# Mutating a nanobody against a Plasmodiidae SNARE protein

The target is a SNARE protein from Plasmodiidae, possibly a single domain of it. The nanobody's site combines helical surface with neighbouring loops.

Target sequence: MNLLAIFLTKYVEDVIFLCNATDLNSYSFIKKKAFKEAAFFVARTIPSRIEYNTKEIITHENNTVFAFKYEDNICPIVIATDDYPERVAFYMINEIYRDFISTIPKEEWSSVKQDNKISFNLYTYLTKYKDPLNCDAITQTNIKINENIEKVRVTMDALIRNRENLDVLVDKSKDLSSTTKQLFKQSKKLKKKQCCSIM

Starting nanobody: QLQLVESGGGLVQAGGSLRLSCTASGSIDGMGWFRQGPGKEREFVAYIRVPDDDTYYADSVKGRFTISRDNAKNTLYLQMNSLKSEDTAVYYCAANVITPSENRRVWGKGTRVTVSS

A model of the two together, with the target as the first chain:
């Protein structure tokens, strides 16, 4: 069970990262760079493709992405291994959101037009929620606003296909280096997608 | 143990001016002013980001209020001009503390501003 990345995004016309944090120490040096690029790409793609006020659970290979888009267009995104408990992920998402809106004025975060300009520390949550088994009993007793919120389970492929071809989206991406784009294309041709599973 | 001490509140006639001050006892990542009118929720007034000193204002105070900071004195100011009765509130200084272990806002005790017509 690994918590790999947290993004705090806003989406109006374009997705902008307010801040992010990653914990990729379990990855080799080469895989770290490719995974970080893929994580940014995923975090930039998701907010425009999901509904408001819905727990979004997006699966791809050995990883799950948890997202929730709030009505003010803030969308926290958590990337973890597929054995990470969803209750803990959404409890963390709500804590991040509440802490953020109470700390950073709307006039500041709504005015930023470039990535990662907000001074808000997401590494706090990577540390706190690193061991989700210690958190899960607490979150079951303390989750009140979670009870009647709709969950949506979808594959990454299904989420993307309804609007445009994934290869076109990958080719257009500014988050992916040329090397990572080639690794993505090569992984689609190889029998062992595991060696190139960035997405 | 970060402490914030506001001063400068008082009674003033509409169209008048006041200057609020807030002194912080330690390191901060940003400072601002909020206000709470009678029976209302606390609302944003103005904010200054540290260290680049970018400023942000609520629409209701733009052009009338000016936020500033004295780095040497660790002091935040709010110059309030062209005051209106709707500016009557308790004004709170707030500071953001952002560390590897926490994201937290600290509040002062407030200073009362009353604008009479």
């Amino acid at each position: 069970m690994n918590l790999l990345a947290i993004f705090l995004t806003k989406y109006v016309e374009d997705v902008i990262f307010l801040c992010n944090a990653t914990d990729l120490n379990s990855y080799s040096f080469i895989k770290k760079k490719a995974f970080k690029e893929a994580a940014f790409f995923v975090a930039r793609t998701i907010p425009s493709r999901i509904e408001y006020n819905t727990k979004e659970i997006i699966t791809h290979e050995n990883n799950t992405v948890f997202a929730f888009k709030y009505e003010d267009n803030i969308c926290p995104i958590v990337i973890a291994t597929d054995d990470y408990p969803e209750r803990v992920a959404f409890y963390m998402i709500n804590e991040i959101y509440r802490d953020f809106i109470s700390t950073i004025p709307k006039e500041e975060w709504s005015s930023v037009k470039q990535d990662n300009k907000i001074s808000f520390n997401l590494y706090t949550y990577l540390t706190k929620y690193k061991d989700p088994l210690n958190c899960d009993a607490i979150t079951q007793t303390n989750i009140k606003i979670n009870e009647n919120i709709e969950k949506v389970r979808v594959t990454m492929d299904a989420l993307i296909r309804n609007r445009e071809n994934l290869d076109v989206l990958v080719d257009k991406s500014k988050d992916l280096s040329s090397t990572t784009k080639q690794l993505f294309k090569q992984s689609k041709k190889l029998k062992k997608k595991q060696c190139c599973s960035i997405m | 143990q970060l402490q914030l001490v506001e001063s400068g509140g008082g009674l003033v006639q509409a169209g008048g001016s006041l200057r609020l001050s807030c002194t912080a006892s330690g390191s901060i990542d940003g400072m601002g002013w909020f206000r709470q009118g009678p029976g209302k929720e606390r609302e944003f007034v103005a904010y200054i980001r540290v260290p680049d000193d970018d400023t942000y204002y609520a629409d209701s105070v733009k052009g009338r209020f000016t936020i500033s900071r004295d780095n040497a004195k660790n002091t935040l100011y709010l110059q309030m001009n062209s005051l209106k009765s709707e500016d009557t509130a308790v004004y709170y200084c707030a500071a953001n503390v952002i560390t590897p272990s926490e994201n937290r806002r600290v509040w002062g005790k407030g200073t009362r501003v009353t604008v009479s017509s």

Numbering is sequential along each chain and follows no antibody scheme. On the target, Thr103, Glu107, Glu108, Ser111 and Thr124 are helical, while Pro105 and the stretch from Lys117 to Asn121 lie in loops.

The structures, and every verdict on whether binding rises, falls or holds, are computed rather than measured. Each candidate is made from and compared with the best design so far, the baseline. All mutations are in the nanobody.

## 1. Ile98Glu

Ile98Glu is predicted to be tolerated, leaving the baseline unchanged. In the nanobody's CDR3 loop, glutamate rests against target Asn121 as isoleucine does, so this contact apparently needs no hydrophobic side chain. Binder Pro100 loses its backbone hydrogen bond to target Thr124 at no evident cost.

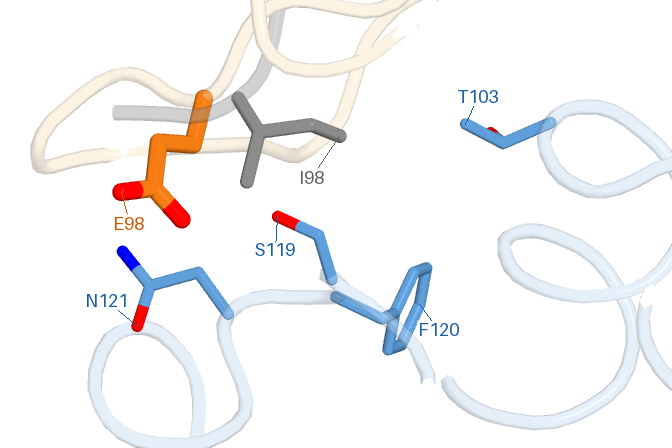
Ile98Glu, with the old side chain gray, the new one orange, and target Thr103, Ser119, Phe120 and Asn121 blue. These views use one predicted model apiece and draw its polar contacts as dashes; some don't hold up in repeat predictions, and the text doesn't count them.

## 2. Tyr56Val

With Tyr56Val, the modelled interaction gets weaker. Tyrosine lies against target Glu108, which the short, branched valine may not reach. That remains an inference, because the candidate cannot be placed reliably on the target.

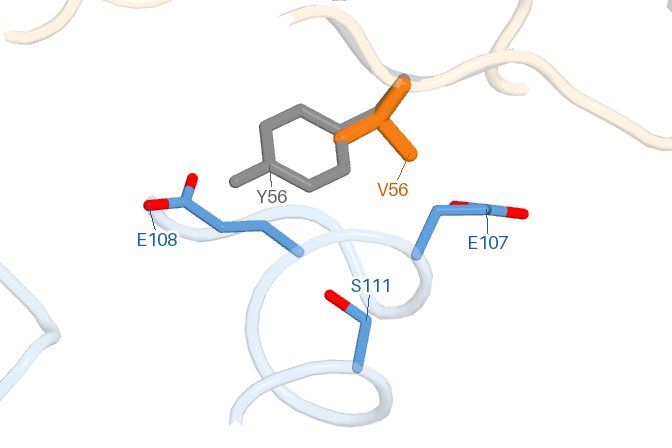
Tyr56Val, laid onto the baseline's pose, beside target Glu107, Glu108 and Ser111.

## 3. Arg105Gln

Arg105Gln is predicted to weaken binding. Arginine leans on target Thr103 and hydrogen-bonds to its backbone. Glutamine can also donate hydrogen bonds but is shorter and uncharged, and no dependable pose shows whether it reaches.

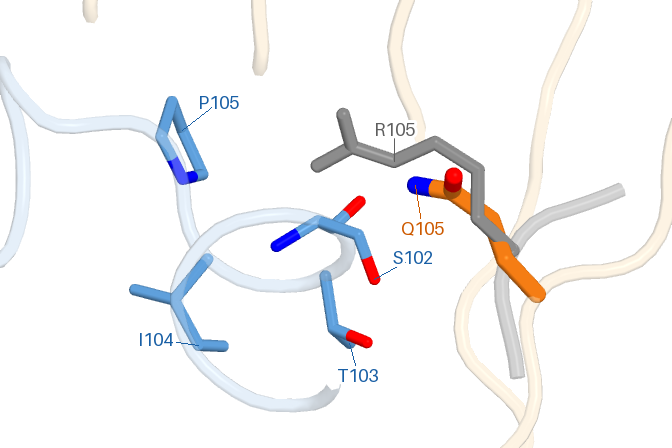
Arg105Gln near target Ser102, Thr103, Ile104 and Pro105.

## 4. Tyr56Asn + Thr99Tyr

The Tyr56Asn + Thr99Tyr candidate is less likely to bind, by the model. It removes the ring that meets target Glu108 and enlarges a residue whose backbone hydrogen-bonds to target Asn121. Its placement is uncertain, and neither mutation can be blamed separately.

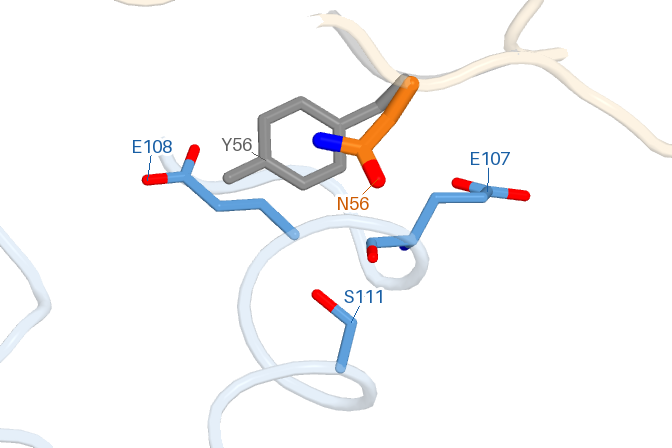
Tyr56Asn, superimposed on the baseline's pose, with target Glu107, Glu108 and Ser111.

## 5. Pro51Ser

Pro51Ser is predicted to strengthen binding greatly and enters the baseline. Neither residue at this CDR2 position makes a lasting contact with the target, but contacts nearby change. Binder Asp52 gains a salt bridge to target Lys117, and binder Tyr47 a hydrogen bond to target Glu108. Binder Arg49 loses its hydrogen bond to that lysine's backbone and now sits near its positive charge. Removing proline's backbone constraint plausibly lets the loop turn its aspartate toward the lysine.

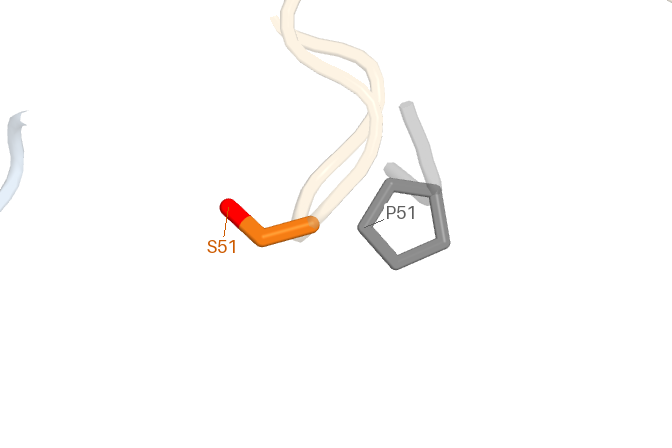
Pro51Ser, with no target residue near enough to draw.

## 6. Tyr56Arg

Tyr56Arg is predicted to be severely damaging. In the new baseline, the tyrosine spreads across target Glu107, Glu108 and Ser111, whereas arginine yields no convincing pose. A positive charge might seem suited to two glutamates, but this patch appears to prefer a broad ring.

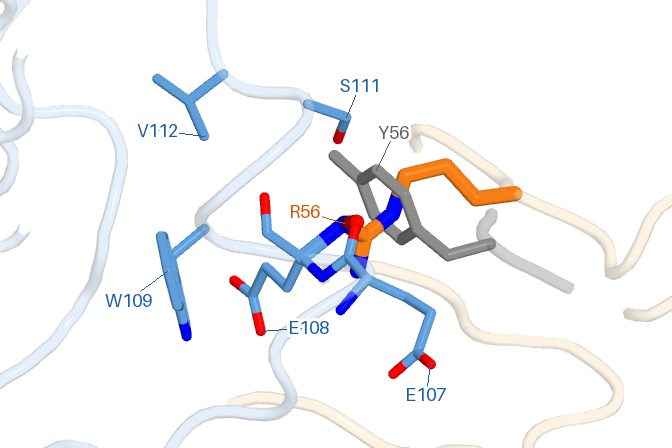
Tyr56Arg with target Glu107, Glu108, Trp109, Ser111 and Val112.

## 7. Ser101Trp

Ser101Trp leaves the modelled interaction about as strong and is not kept. Both side chains only graze target Thr124, so the indole probably finds room without finding a useful surface. Binder Ile98 loses contact with target Phe120, with no apparent penalty.

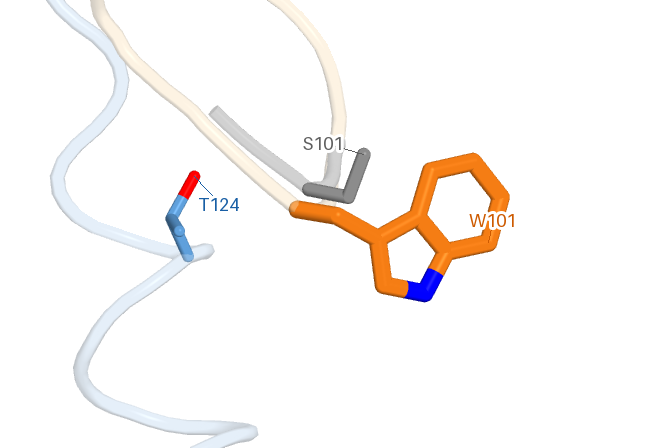
Ser101Trp beside target Thr124.

## 8. Asn103Thr

Asn103Thr makes the modelled interaction much weaker. The binder's asparagine nestles against target Phe120 and Asn121 and hydrogen-bonds to the latter's backbone, while its own backbone bonds to target Thr103. Threonine, which gives no reliable pose, is polar too but probably lacks the amide's reach and geometry.

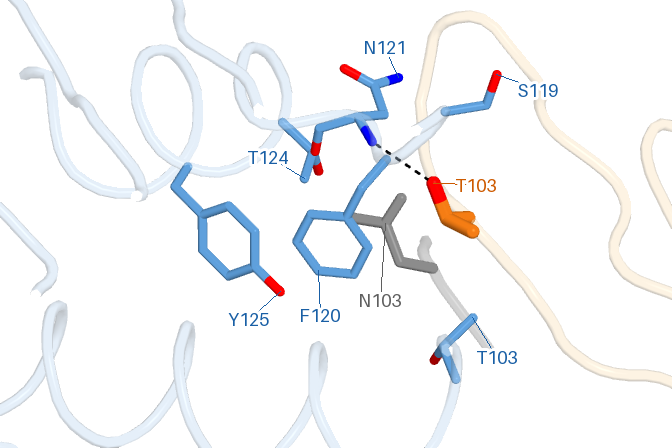
Binder mutation Asn103Thr among target Thr103, Phe120, Asn121 and Thr124.

## 9. Asp29Asn

Predicted binding holds steady with Asp29Asn, so the baseline stays. This CDR1 aspartate rests on target Ser119, which asparagine merely brushes. Neither the charge nor the closer contact seems important.

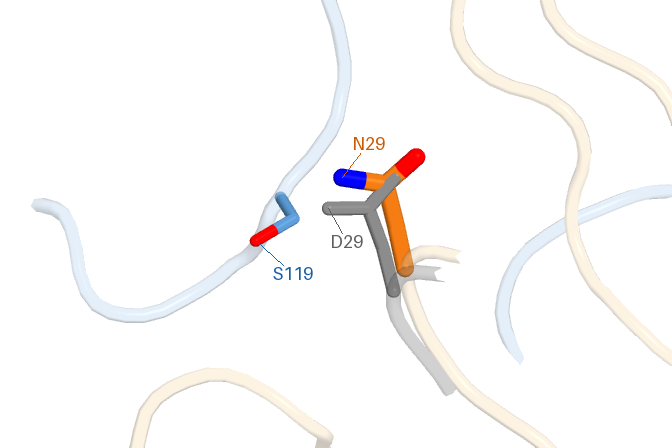
Asp29Asn beside target Ser119.

## 10. Glu102Asn

Glu102Asn is predicted to be damaging. Either residue hardly reaches target Thr124, and the one contact gained is between binder Arg49 and target Lys117. The contacts do not explain the decline.

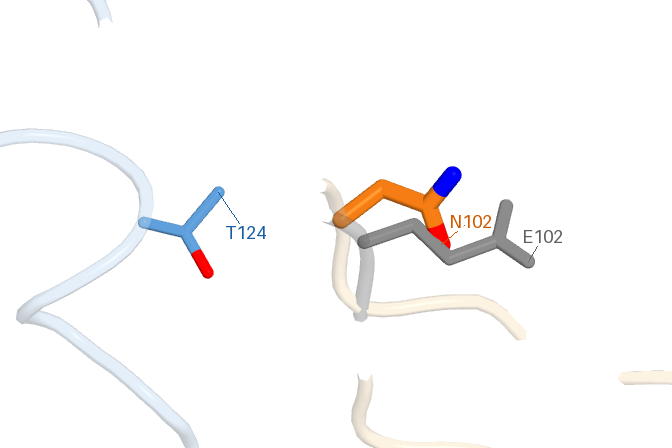
Glu102Asn near target Thr124.

## 11. Asn103Leu

With Asn103Leu, the nanobody is far less likely to bind, by the model, and has no trustworthy pose. Leucine is close to asparagine in size, but its side chain cannot hydrogen-bond to the backbone of target Asn121. Taken with the threonine candidate, this suggests that the position needs shape and polarity together.

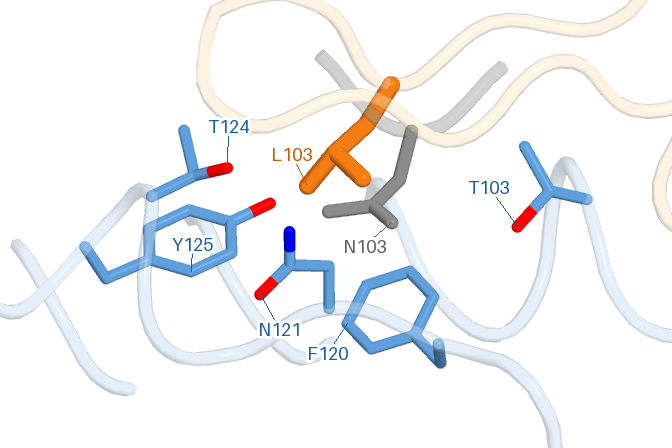
Asn103Leu amid target Thr103, Phe120, Asn121, Thr124 and Tyr125.

## 12. Asn96Val

Asn96Val is predicted to be advantageous and joins Ser51 in the baseline. Both residues sit against target Thr103, and valine may better suit that threonine's methyl group. Elsewhere, binder Arg105 gains a hydrogen bond to the backbone of target Ser102, while binder Ile98 loses contact with target Phe120.

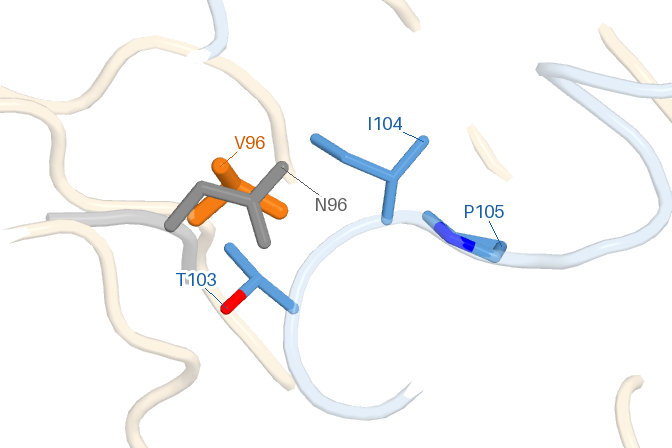
Asn96Val with target Thr103, Ile104 and Pro105.

## 13. Ile28Ala + Ile98Asn

The modelled interaction gets stronger with Ile28Ala + Ile98Asn, and both mutations are carried forward. Binder position 28 has no persistent target contact before or after. At position 98, isoleucine touches target Ser119 and Asn121, whereas asparagine touches target Ser119 and Phe120 and hydrogen-bonds to the serine.

Binder Asp29 also gains contact with that serine, and the backbone hydrogen bond of binder Thr99 moves from target Asn121 to Thr124. The asparagine's new bond is an attractive explanation, but neither mutation is tested alone.

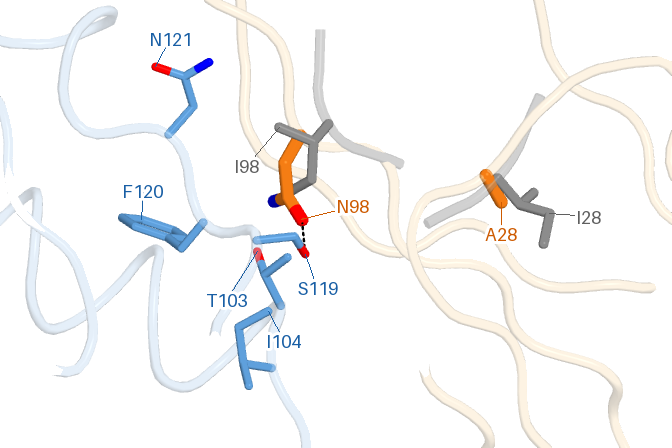
Ile28Ala + Ile98Asn, with target Thr103, Ser119, Phe120 and Asn121.

## 14. Ser101Arg

Ser101Arg is predicted to be neutral and is not adopted. Arginine only skims target Thr124, as serine and tryptophan do, which fits a position at the edge of the interface.

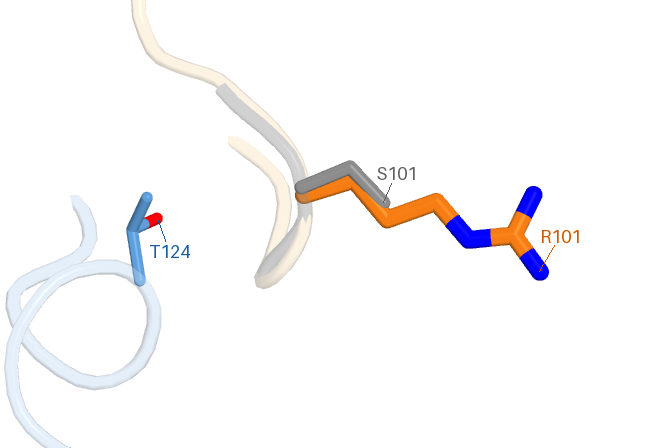
Ser101Arg near target Thr124.

## 15. Pro100Tyr

The Pro100Tyr candidate is about as likely to bind as the baseline, by the model, and does not replace it. Tyrosine trades proline's contact with target Asn121 for one with Tyr123 and keeps the backbone hydrogen bond to Thr124. Binder Thr99 regains its backbone bond to target Asn121, without net benefit.

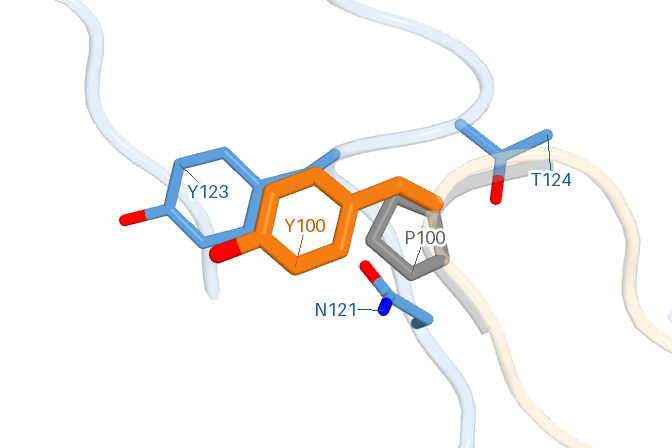
Pro100Tyr beside target Asn121, Tyr123 and Thr124.

## 16. Pro100Leu

Pro100Leu is predicted to be tolerated, and the baseline keeps proline. Leucine gives up the packing against target Asn121, while binder Thr99 again recovers its backbone bond to that residue. Position 100's own backbone bond to target Thr124 survives with all three residues, which may explain their similar outcomes.

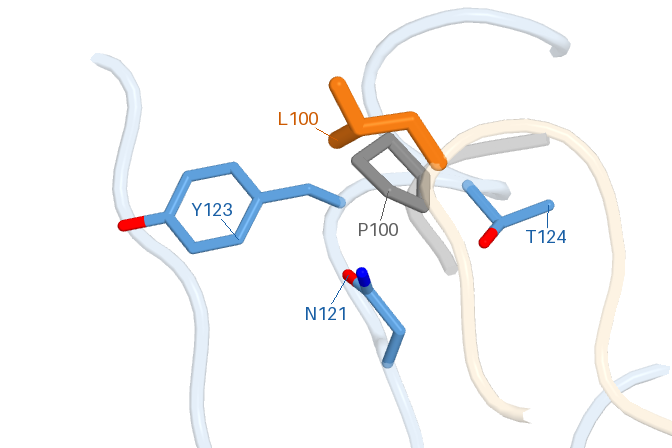
Pro100Leu with target Asn121, Tyr123 and Thr124.

## What this target wants from a binder

The best design carries Ile28Ala + Pro51Ser + Asn96Val + Ile98Asn. Its interface is confidently modelled, and it is predicted to bind far more strongly than the starting nanobody.

Final sequence: QLQLVESGGGLVQAGGSLRLSCTASGSADGMGWFRQGPGKEREFVAYIRVSDDDTYYADSVKGRFTISRDNAKNTLYLQMNSLKSEDTAVYYCAAVVNTPSENRRVWGKGTRVTVSS

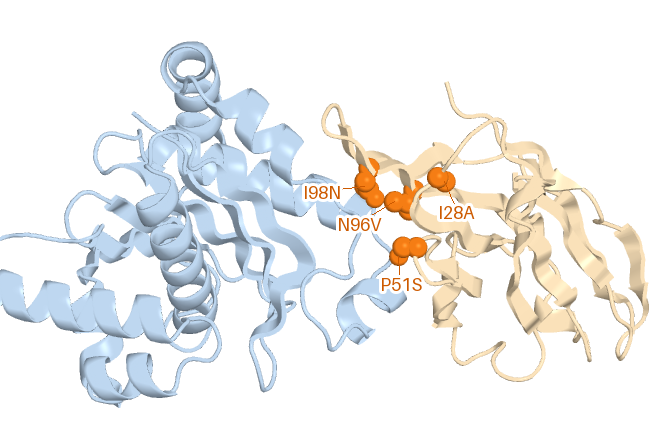
The whole final complex, with the target pale blue, the nanobody pale orange, and side chains that differ from the start as orange spheres.

Over target Pro105, Glu107, Glu108 and Ser111, the predictions favor aromatic packing, supplied by binder Phe44, Tyr47 and Tyr56, although only the last is probed by mutation. Alongside, binder Arg49 and Asp52 form salt bridges with target Glu108 and Lys117, respectively. Serine is strongly preferred to proline at binder position 51, probably because of how it positions its neighbours.

In CDR3, the predictions favor binder Asn103 and Arg105, whose side chains hydrogen-bond to the target's backbone, and a small hydrophobic valine at 96 against target Thr103. They also favor asparagine at 98, facing target Ser119, at least together with alanine at 28. Binder positions 29, 100 and 101 accept the substitutions tried, without predicted gain.

The changes to avoid in the binder, by the model, are replacing Tyr56, even with a complementary charge, swapping Asn103 for a residue that matches only its size or polarity, shortening Arg105 to glutamine, and turning Glu102 into asparagine.